# Designing a minibinder against a DUF2141 protein

The target is a DUF2141 domain-containing protein from Pseudomonadota.

Target sequence: MKRSLLILLIAVASDVWAGDLKLNIHGSGMSGKNLYVAVHSIAADFPTRDDKAIKSVIVAKGDVIEHVIQNVPAGEYAVAVFADMNGNGALDSNFVGIPNEPVGVSRDAKGRFGPPKFADAAFKVGDGVTALSIELK

Starting binder: SYEDLDEILEELYGDDPELAEEMRKSIIKILKNRSKVKTLEQLAAIFKAIAEYTGFEEEEPGKKLEELVERVYEKFIKNQ

Folding the sequences together gives this model.
């Protein structure tokens, strides 16, 4: 039936809403180090639990890195990045959660006396290119 | 119980409840690891590290934060 095709088109249109996320990552002494990128959509997981985040690993080629994550579903996200300075594949932190390695989050969100909150780091991805700068410190 | 911590934070930072709540969460995390914090100097170093990491500043630098450290130490750590 030709009416079935119209229903399928509506469903397909609702699934095409995605955009590219362009990250401009800045730091010092990163060349040759792995940068671990986590794009969080779950506020309770941000910034440390990344098992459900969109994850990337980049080998830094200098102190300014562009990284593009393609086809991110439209929604609200917060990004965390760390540089693995000792090569162990994990963020080194002390027992209170203060990182021993350079880290950065979207919108340069900072807690005033604790970790950044998802709401302060949050940005929206639509169907265009979303660009952010992240400073590792 | 953390009722004493809530009283200390209300007295020192009660005019800024969002900051007081952030401090409460960070201090509880420290207290859950108190086997690693035995002296006033160790506690002060941790508070200083958090302040440096977050860029925390107040109008009279170190005055309220130093009192917070001393009162947390006296109430929760000194007699471990």
């Amino acid at each position: 039936m030709k009416r079935s095709l119209l229903i399928l088109l509506i469903a397909v249109a609702s699934d095409v809403w995605a955009g590219d996320l362009k990250l401009n990552i800045h730091g010092s002494g990163m060349s040759g180090k792995n940068l671990y990128v986590a794009v969080h959509s779950i506020a309770a997981d941000f910034p440390t639990r990344d098992d459900k985040a969109i994850k990337s690993v980049i080998v830094a080629k200098g102190d300014v890195i562009e990284h593009v994550i393609q086809n991110v579903p439209a929604g609200e996200y917060a990004v965390a990045v760390f540089a693995d300075m000792n090569g162990n594949g994990a963020l080194d932190s002390n027992f209170v959660g203060i990182p021993n390695e350079p880290v950065g989050v979207s919108r340069d969100a900072k807690g005033r006396f604790g970790p950044p909150k998802f709401a302060d780091a949050a940005f929206k991805v639509g169907d265009g290119v979303t660009a952010l700068s992240i400073e590792l410190k | 119980s953390y009722e004493d911590l809530d009283e200390i934070l209300e007295e020192l930072y009660g005019d800024d409840p969002e900051l007081a709540e952030e401090m409460r969460k960070s201090i509880i995390k420290i207290l859950k690891n108190r086997s690693k914090v035995k002296t006033l100097e160790q506690l002060a170093a941790i508070f200083k590290a958090i302040a440096e990491y977050t860029g925390f500043e107040e109008e009279e630098p170190g005055k309220k934060l130093e009192e917070l450290v001393e009162r947390v130490y006296e109430k929760f750590i000194k007699n471990q």

All structures and outcomes here are computed rather than measured, so every statement about binding is a prediction from a modelled interface.

## Helices 2 and 3 and the target's loops

Q: Is complex formation favoured or disfavoured by L19H with I46Q? In the starting binder, L19 on helix 2 rests against the target's R112, and I46 on helix 3 against its F95 and V96.

A: Strongly disfavoured, in the prediction. The pair yields no reliable bound structure, so there are no new contacts to read. Both substitutions make a hydrophobic contact polar, which may be the cost, but their effects cannot be separated. The starting binder remains the working design.

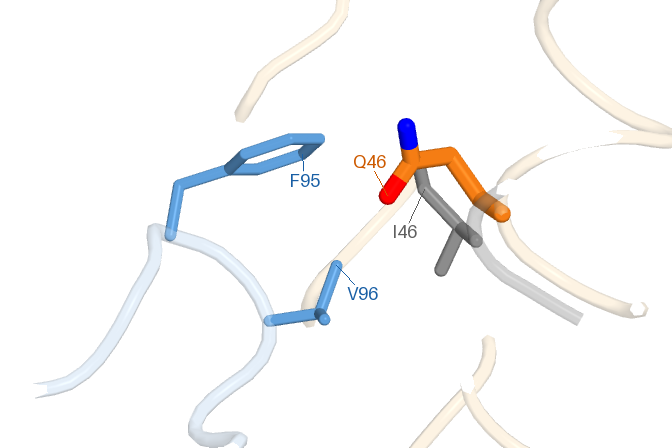
I46Q beside the target's F95 and V96, with the old side chain in gray, the new one in orange and target residues in blue. Throughout, dashed lines are the polar contacts of just the one model drawn; the text counts only contacts that most of the models share.

Q: Suppose we only keep designs predicted to bind better. Does S26I qualify? S26, on helix 2, hydrogen bonds to the backbone of the target's F113.

A: It qualifies; predicted binding goes up. I26 gives up that bond and only grazes the target's V96 and F113, while the binder's E22 gains a hydrogen bond to the backbone of target G114. A nonpolar side chain probably suits these greasy neighbours better than a hydroxyl does. S26I joins the working design.

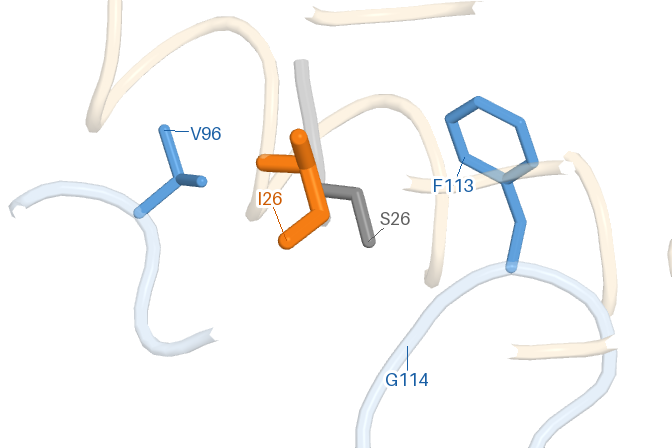
S26I with the target's V96, F113 and G114.

## Around the target's R112 and F113

Q: What does P61Y do to affinity? P61, on helix 4, has no consistent contact with the target.

A: It lowers predicted affinity. Y61 hydrogen bonds to the target's R112, and the binder's E22 now touches target F113, so the contacts don't explain the decline. P61 stays.

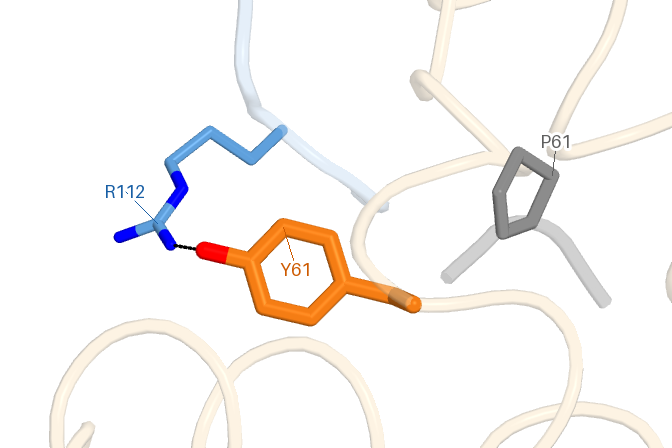
P61Y and the target's R112, with the old binder laid onto the new pose.

Q: Do K29L and T54E together favour the complex? K29, on helix 2, lies against the target's V96. T54, on helix 3, touches the target's R112 and F113 and hydrogen bonds to the R112 backbone.

A: They are predicted to disfavour it heavily, and no trustworthy docked arrangement emerges. A long, charged glutamate may fit poorly where threonine sat close to the target's backbone, though K29L could also be responsible. Neither is kept.

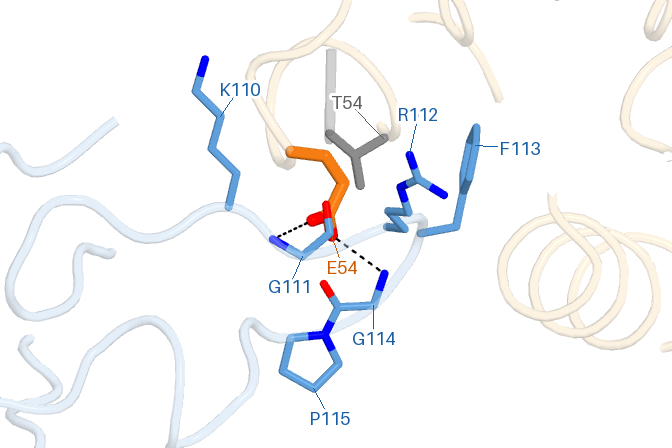
T54E beside the target's loop from K110 to P115.

Q: Does L19F with I50F make the cut for better binding? L19 contacts the target's R112, while I50, on helix 3, meets its V96, I98 and F113.

A: It doesn't; modelled binding goes down. F19 touches the target's F113 instead of R112, and F50 keeps only I98. Some contacts appear elsewhere, but the binder's E22 loses its hydrogen bonds to the target backbone at R112, F113 and G114. One or both rings may be too bulky to let this loop settle as before. Both are dropped.

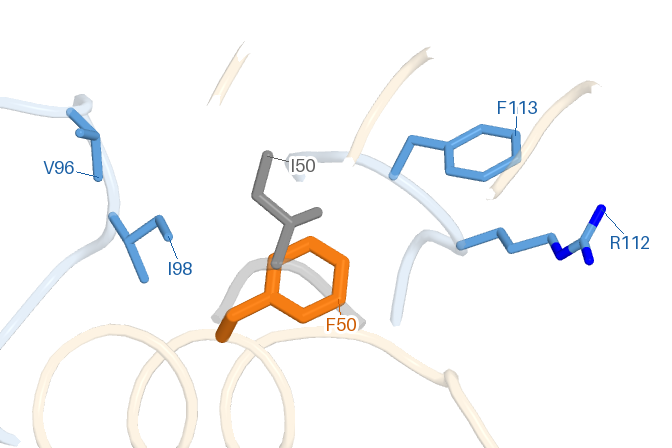
I50F with the target's V96, I98, R112 and F113.

Q: How does affinity respond to E22N with Y53F? E22, on helix 2, hydrogen bonds to the target backbone from R112 to G114, leans on R112 and forms a salt bridge with K117. Y53, on helix 3, lies against the target's I98 and P99.

A: Predicted affinity rises. N22 keeps the bond to the R112 backbone and touches F113, while F53 adds the target's V103 to its partners. The binder's E18 now forms salt bridges with target R112 and K117, and L19 reaches F113, although T54 lets go of R112.

Plausibly E18 takes over the charge pairing while the ring at 53 sits better in a nonpolar patch without its hydroxyl. Neither substitution can be credited alone, and both enter the working design.

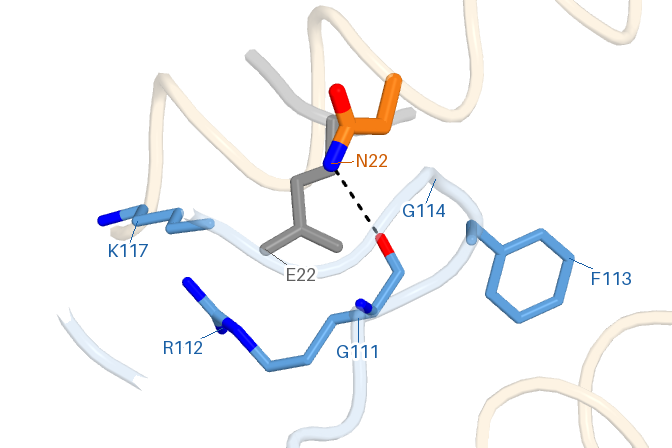
E22N with the target's G111, R112, F113, G114 and K117.

## The hydrophobic contacts, from F95 to F113

Q: Is the complex favoured or disfavoured by K29R with I46T? K29 touches the target's V96, and I46 touches its F95 and V96.

A: Neither; predicted formation is about the same. R29 keeps V96 and adds a hydrogen bond to the F95 backbone, while the smaller T46 only brushes F95 and V96. A gain may offset a loss, or both may matter little. The working design is unchanged.

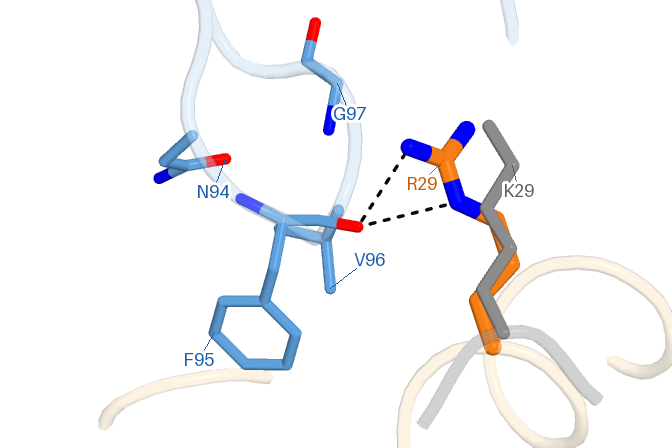
K29R beside the target's N94, F95, V96 and G97.

Q: Does I50M with F56V qualify as an improvement? I50 contacts the target's V96, I98 and F113. F56, in the loop after helix 3, lies against its R112 and F113.

A: It doesn't; binding is predicted to fall. M50 keeps I98 and F113, but both it and the binder's I30 lose V96. V56 retains its partners, though valine offers them less surface than phenylalanine. Looser packing is a possible cause, without a clear culprit, and the pair is set aside.

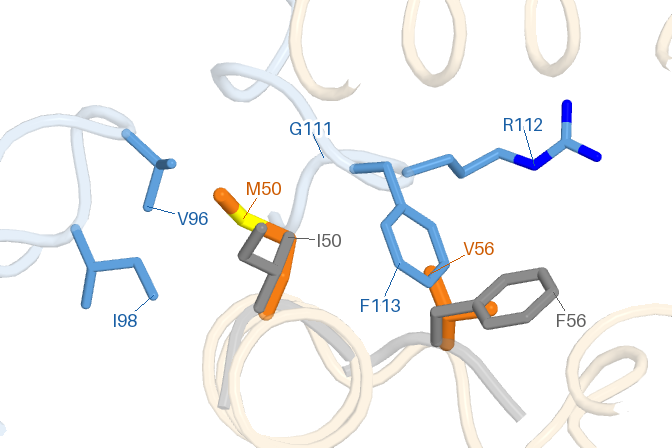
I50M and F56V with the target's V96, I98, G111, R112 and F113.

Q: What happens to affinity with L19Q? In the working design, L19 touches both R112 and F113 of the target.

A: Computed affinity drops. Q19 keeps only R112. The binder's A51 also loses F113, T54 loses its hydrogen bond to the F113 backbone, and F56 loses R112. This suggests that leucine's nonpolar tip helps seat the loop for its neighbours too, in a way a polar amide cannot. L19 stays.

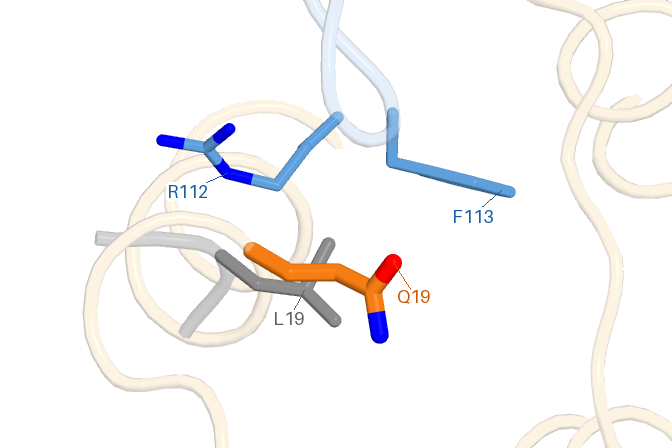
L19Q with the target's R112 and F113.

## Helix 1 and the F113 pocket

Q: Does E10A favour or disfavour complex formation? E10 sits on helix 1 and makes no lasting contact with the target.

A: Neither, as far as the prediction shows. A10 makes no such contact either, so this side chain probably has little bearing on the interface. E10 is retained.

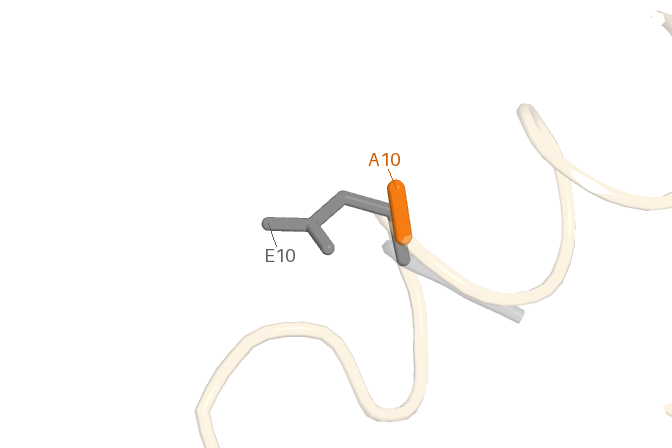
E10A, with no target residue close enough to be drawn.

Q: Does I50V with G62L clear the bar for better binding? I50 meets the target's V96, I98 and F113, while G62, on helix 4, has no regular target contact.

A: It does; predicted binding improves. V50 keeps I98 and F113, and L62 now reaches F113 as well. The binder's T54 gains contact with target G114 and its E58 forms a salt bridge with R112, while positions 30 and 50 lose V96.

Leucine may fill a gap beside the F113 ring, with the smaller valine making room, though only the pair is tested. That V96 is lost here too suggests its loss alone did not sink I50M with F56V. Both substitutions join the working design.

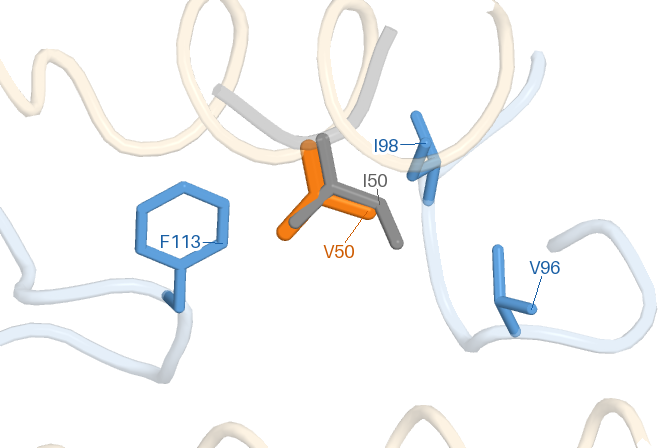
I50V with the target's V96, I98 and F113.

## The rim of the interface and the R112 loop

Q: What does D15E do to affinity? D15 lies in the loop before helix 2, without a stable contact to the target.

A: It leaves predicted affinity about where it was. E15 keeps the charge and is slightly longer, but still finds no steady partner. D15 stays.

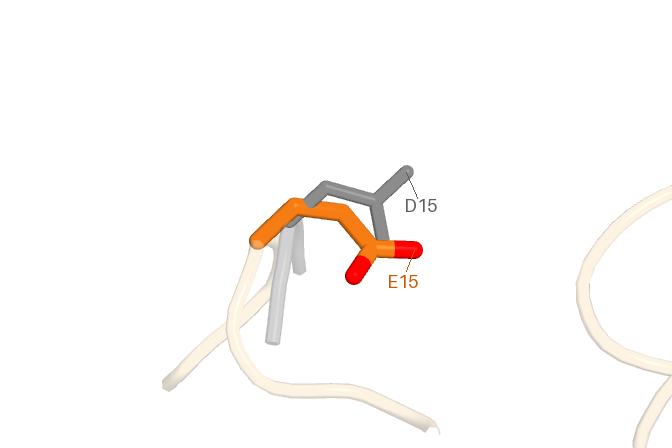
D15E, with no target residue near enough to show.

Q: Is the complex favoured by K29R with L62Y? K29 rests on the target's V96, and L62 on its F113.

A: It is disfavoured in the model. R29 again touches V96 and bonds to the F95 backbone, but Y62 has no sustained target contact. The binder's I26 loses F113, and E58 loses its salt bridge to R112. Since R29 appeared earlier in a design with little net change, the likelier cause is a tyrosine too large or polar for leucine's space. Neither is adopted.

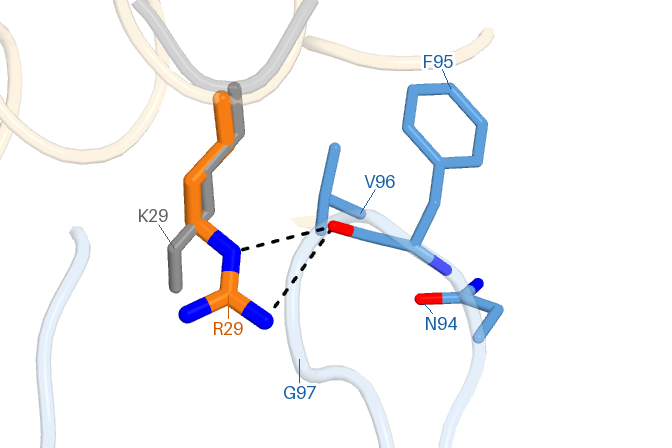
K29R with the target's N94 to G97.

Q: Does L19Y with F56L earn a place as a better binder? L19 and F56 each contact the target's R112 and F113.

A: It doesn't; predicted binding falls sharply. Y19 keeps both partners, but L56 no longer holds on to the target. The binder's E18 loses its salt bridge to R112, A51 loses F113 and V37 loses F95, while I26 and I30 gain contacts in the target's F95 and V96 patch. The binder seems to shift, though this pair cannot show which substitution drives it. Both are discarded.

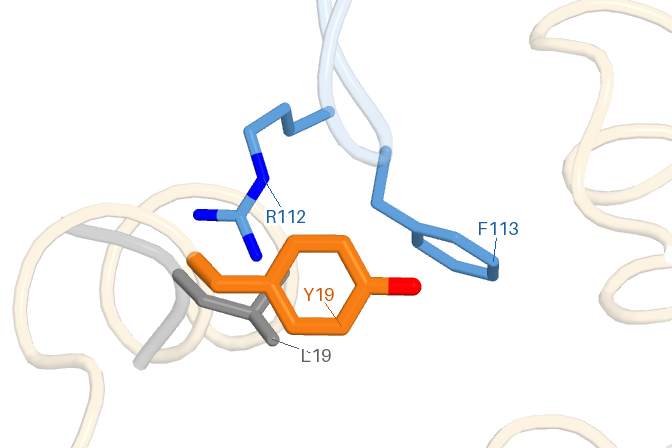
L19Y with the target's R112 and F113.

Q: How does E11D with K29R affect affinity? E11, on helix 1, has no persistent target contact, and K29 touches the target's V96.

A: Modelled affinity is essentially unchanged. D11 stays clear of the target, while R29 touches F95 and V96 and bonds to the F95 backbone. That recurring bond appears to buy little, perhaps because water could serve the same groups. The working design stands.

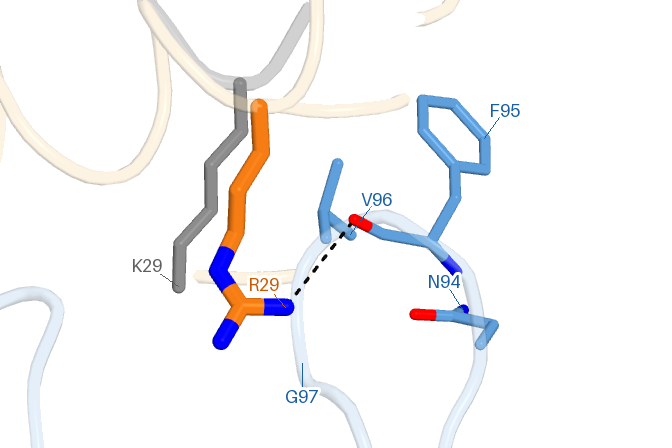
K29R next to the target's N94, F95, V96 and G97.

Q: Is complex formation favoured or disfavoured by L19Y alone? L19 lies against the target's R112 and F113.

A: The prediction disfavours it strongly. Y19 touches the same residues, but the binder's E18 and E58 both lose their salt bridges to R112. The larger side chain may push the arginine away from its acidic partners. Tyrosine here is therefore enough for a large predicted loss without F56L. L19 stays.

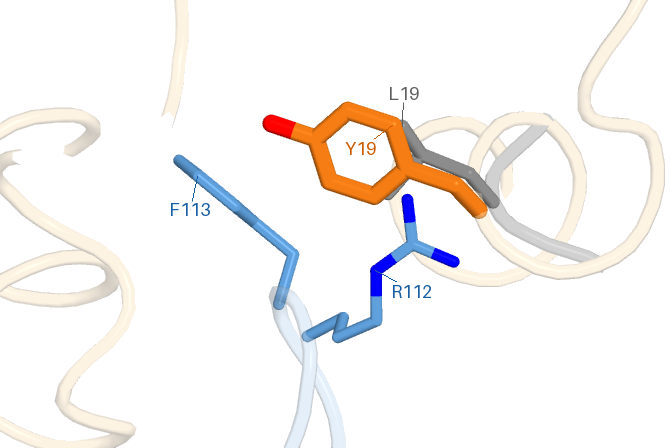
L19Y on its own, beside the target's R112 and F113.

## What this target wants from a binder

The best design carries E22N, S26I, I50V, Y53F and G62L. It is predicted to bind far better than the starting binder, with a confidently modelled interface.

Final binder: SYEDLDEILEELYGDDPELAENMRKIIIKILKNRSKVKTLEQLAAIFKAVAEFTGFEEEEPLKKLEELVERVYEKFIKNQ

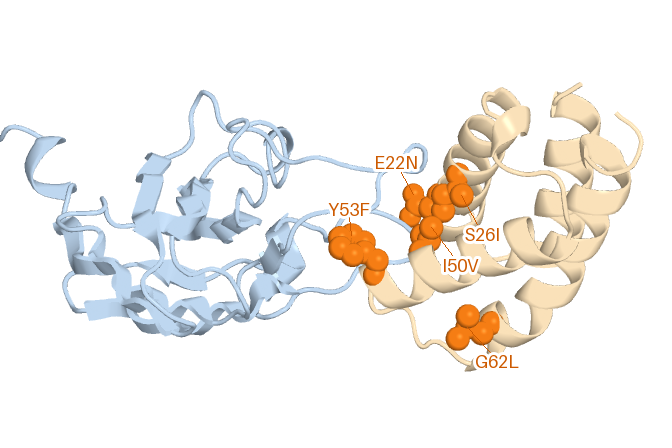
The final complex, with the target in pale blue, the binder in pale orange and side chains that differ from the start as orange spheres.

The predictions favour a close, largely nonpolar pocket around the target's F113, lined by the binder's L19, M23, I26, V50, A51, F56, L62 and L65. Size seems to matter as well as hydrophobicity: leucine is preferred at 19, isoleucine over serine at 26, and valine at 50 together with leucine at 62.

Around that pocket, they favour acidic partners for the target's R112, supplied by D16, E18 and E58, with E18 also pairing with K117. The short polar side chains of N22 and T54 sit against the loop's backbone and suit hydrogen bonding there. F53 covers the target's I98, P99 and V103 with a nonpolar ring. The target's F95 and V96 are held by K29, N33, K36, V37 and I46, where arginine at 29 offers no evident gain. The substitutions at 10, 11 and 15 barely register.

The predictions argue against glutamine and especially tyrosine at 19, and against tyrosine at 61. With less certainty, since these come from paired substitutions, they also discourage bulkier residues at 50 and 62, smaller ones at 56, and the combinations L19H with I46Q and K29L with T54E. Overall, they favour side chains that enclose F113 while leaving the salt bridges to R112 intact.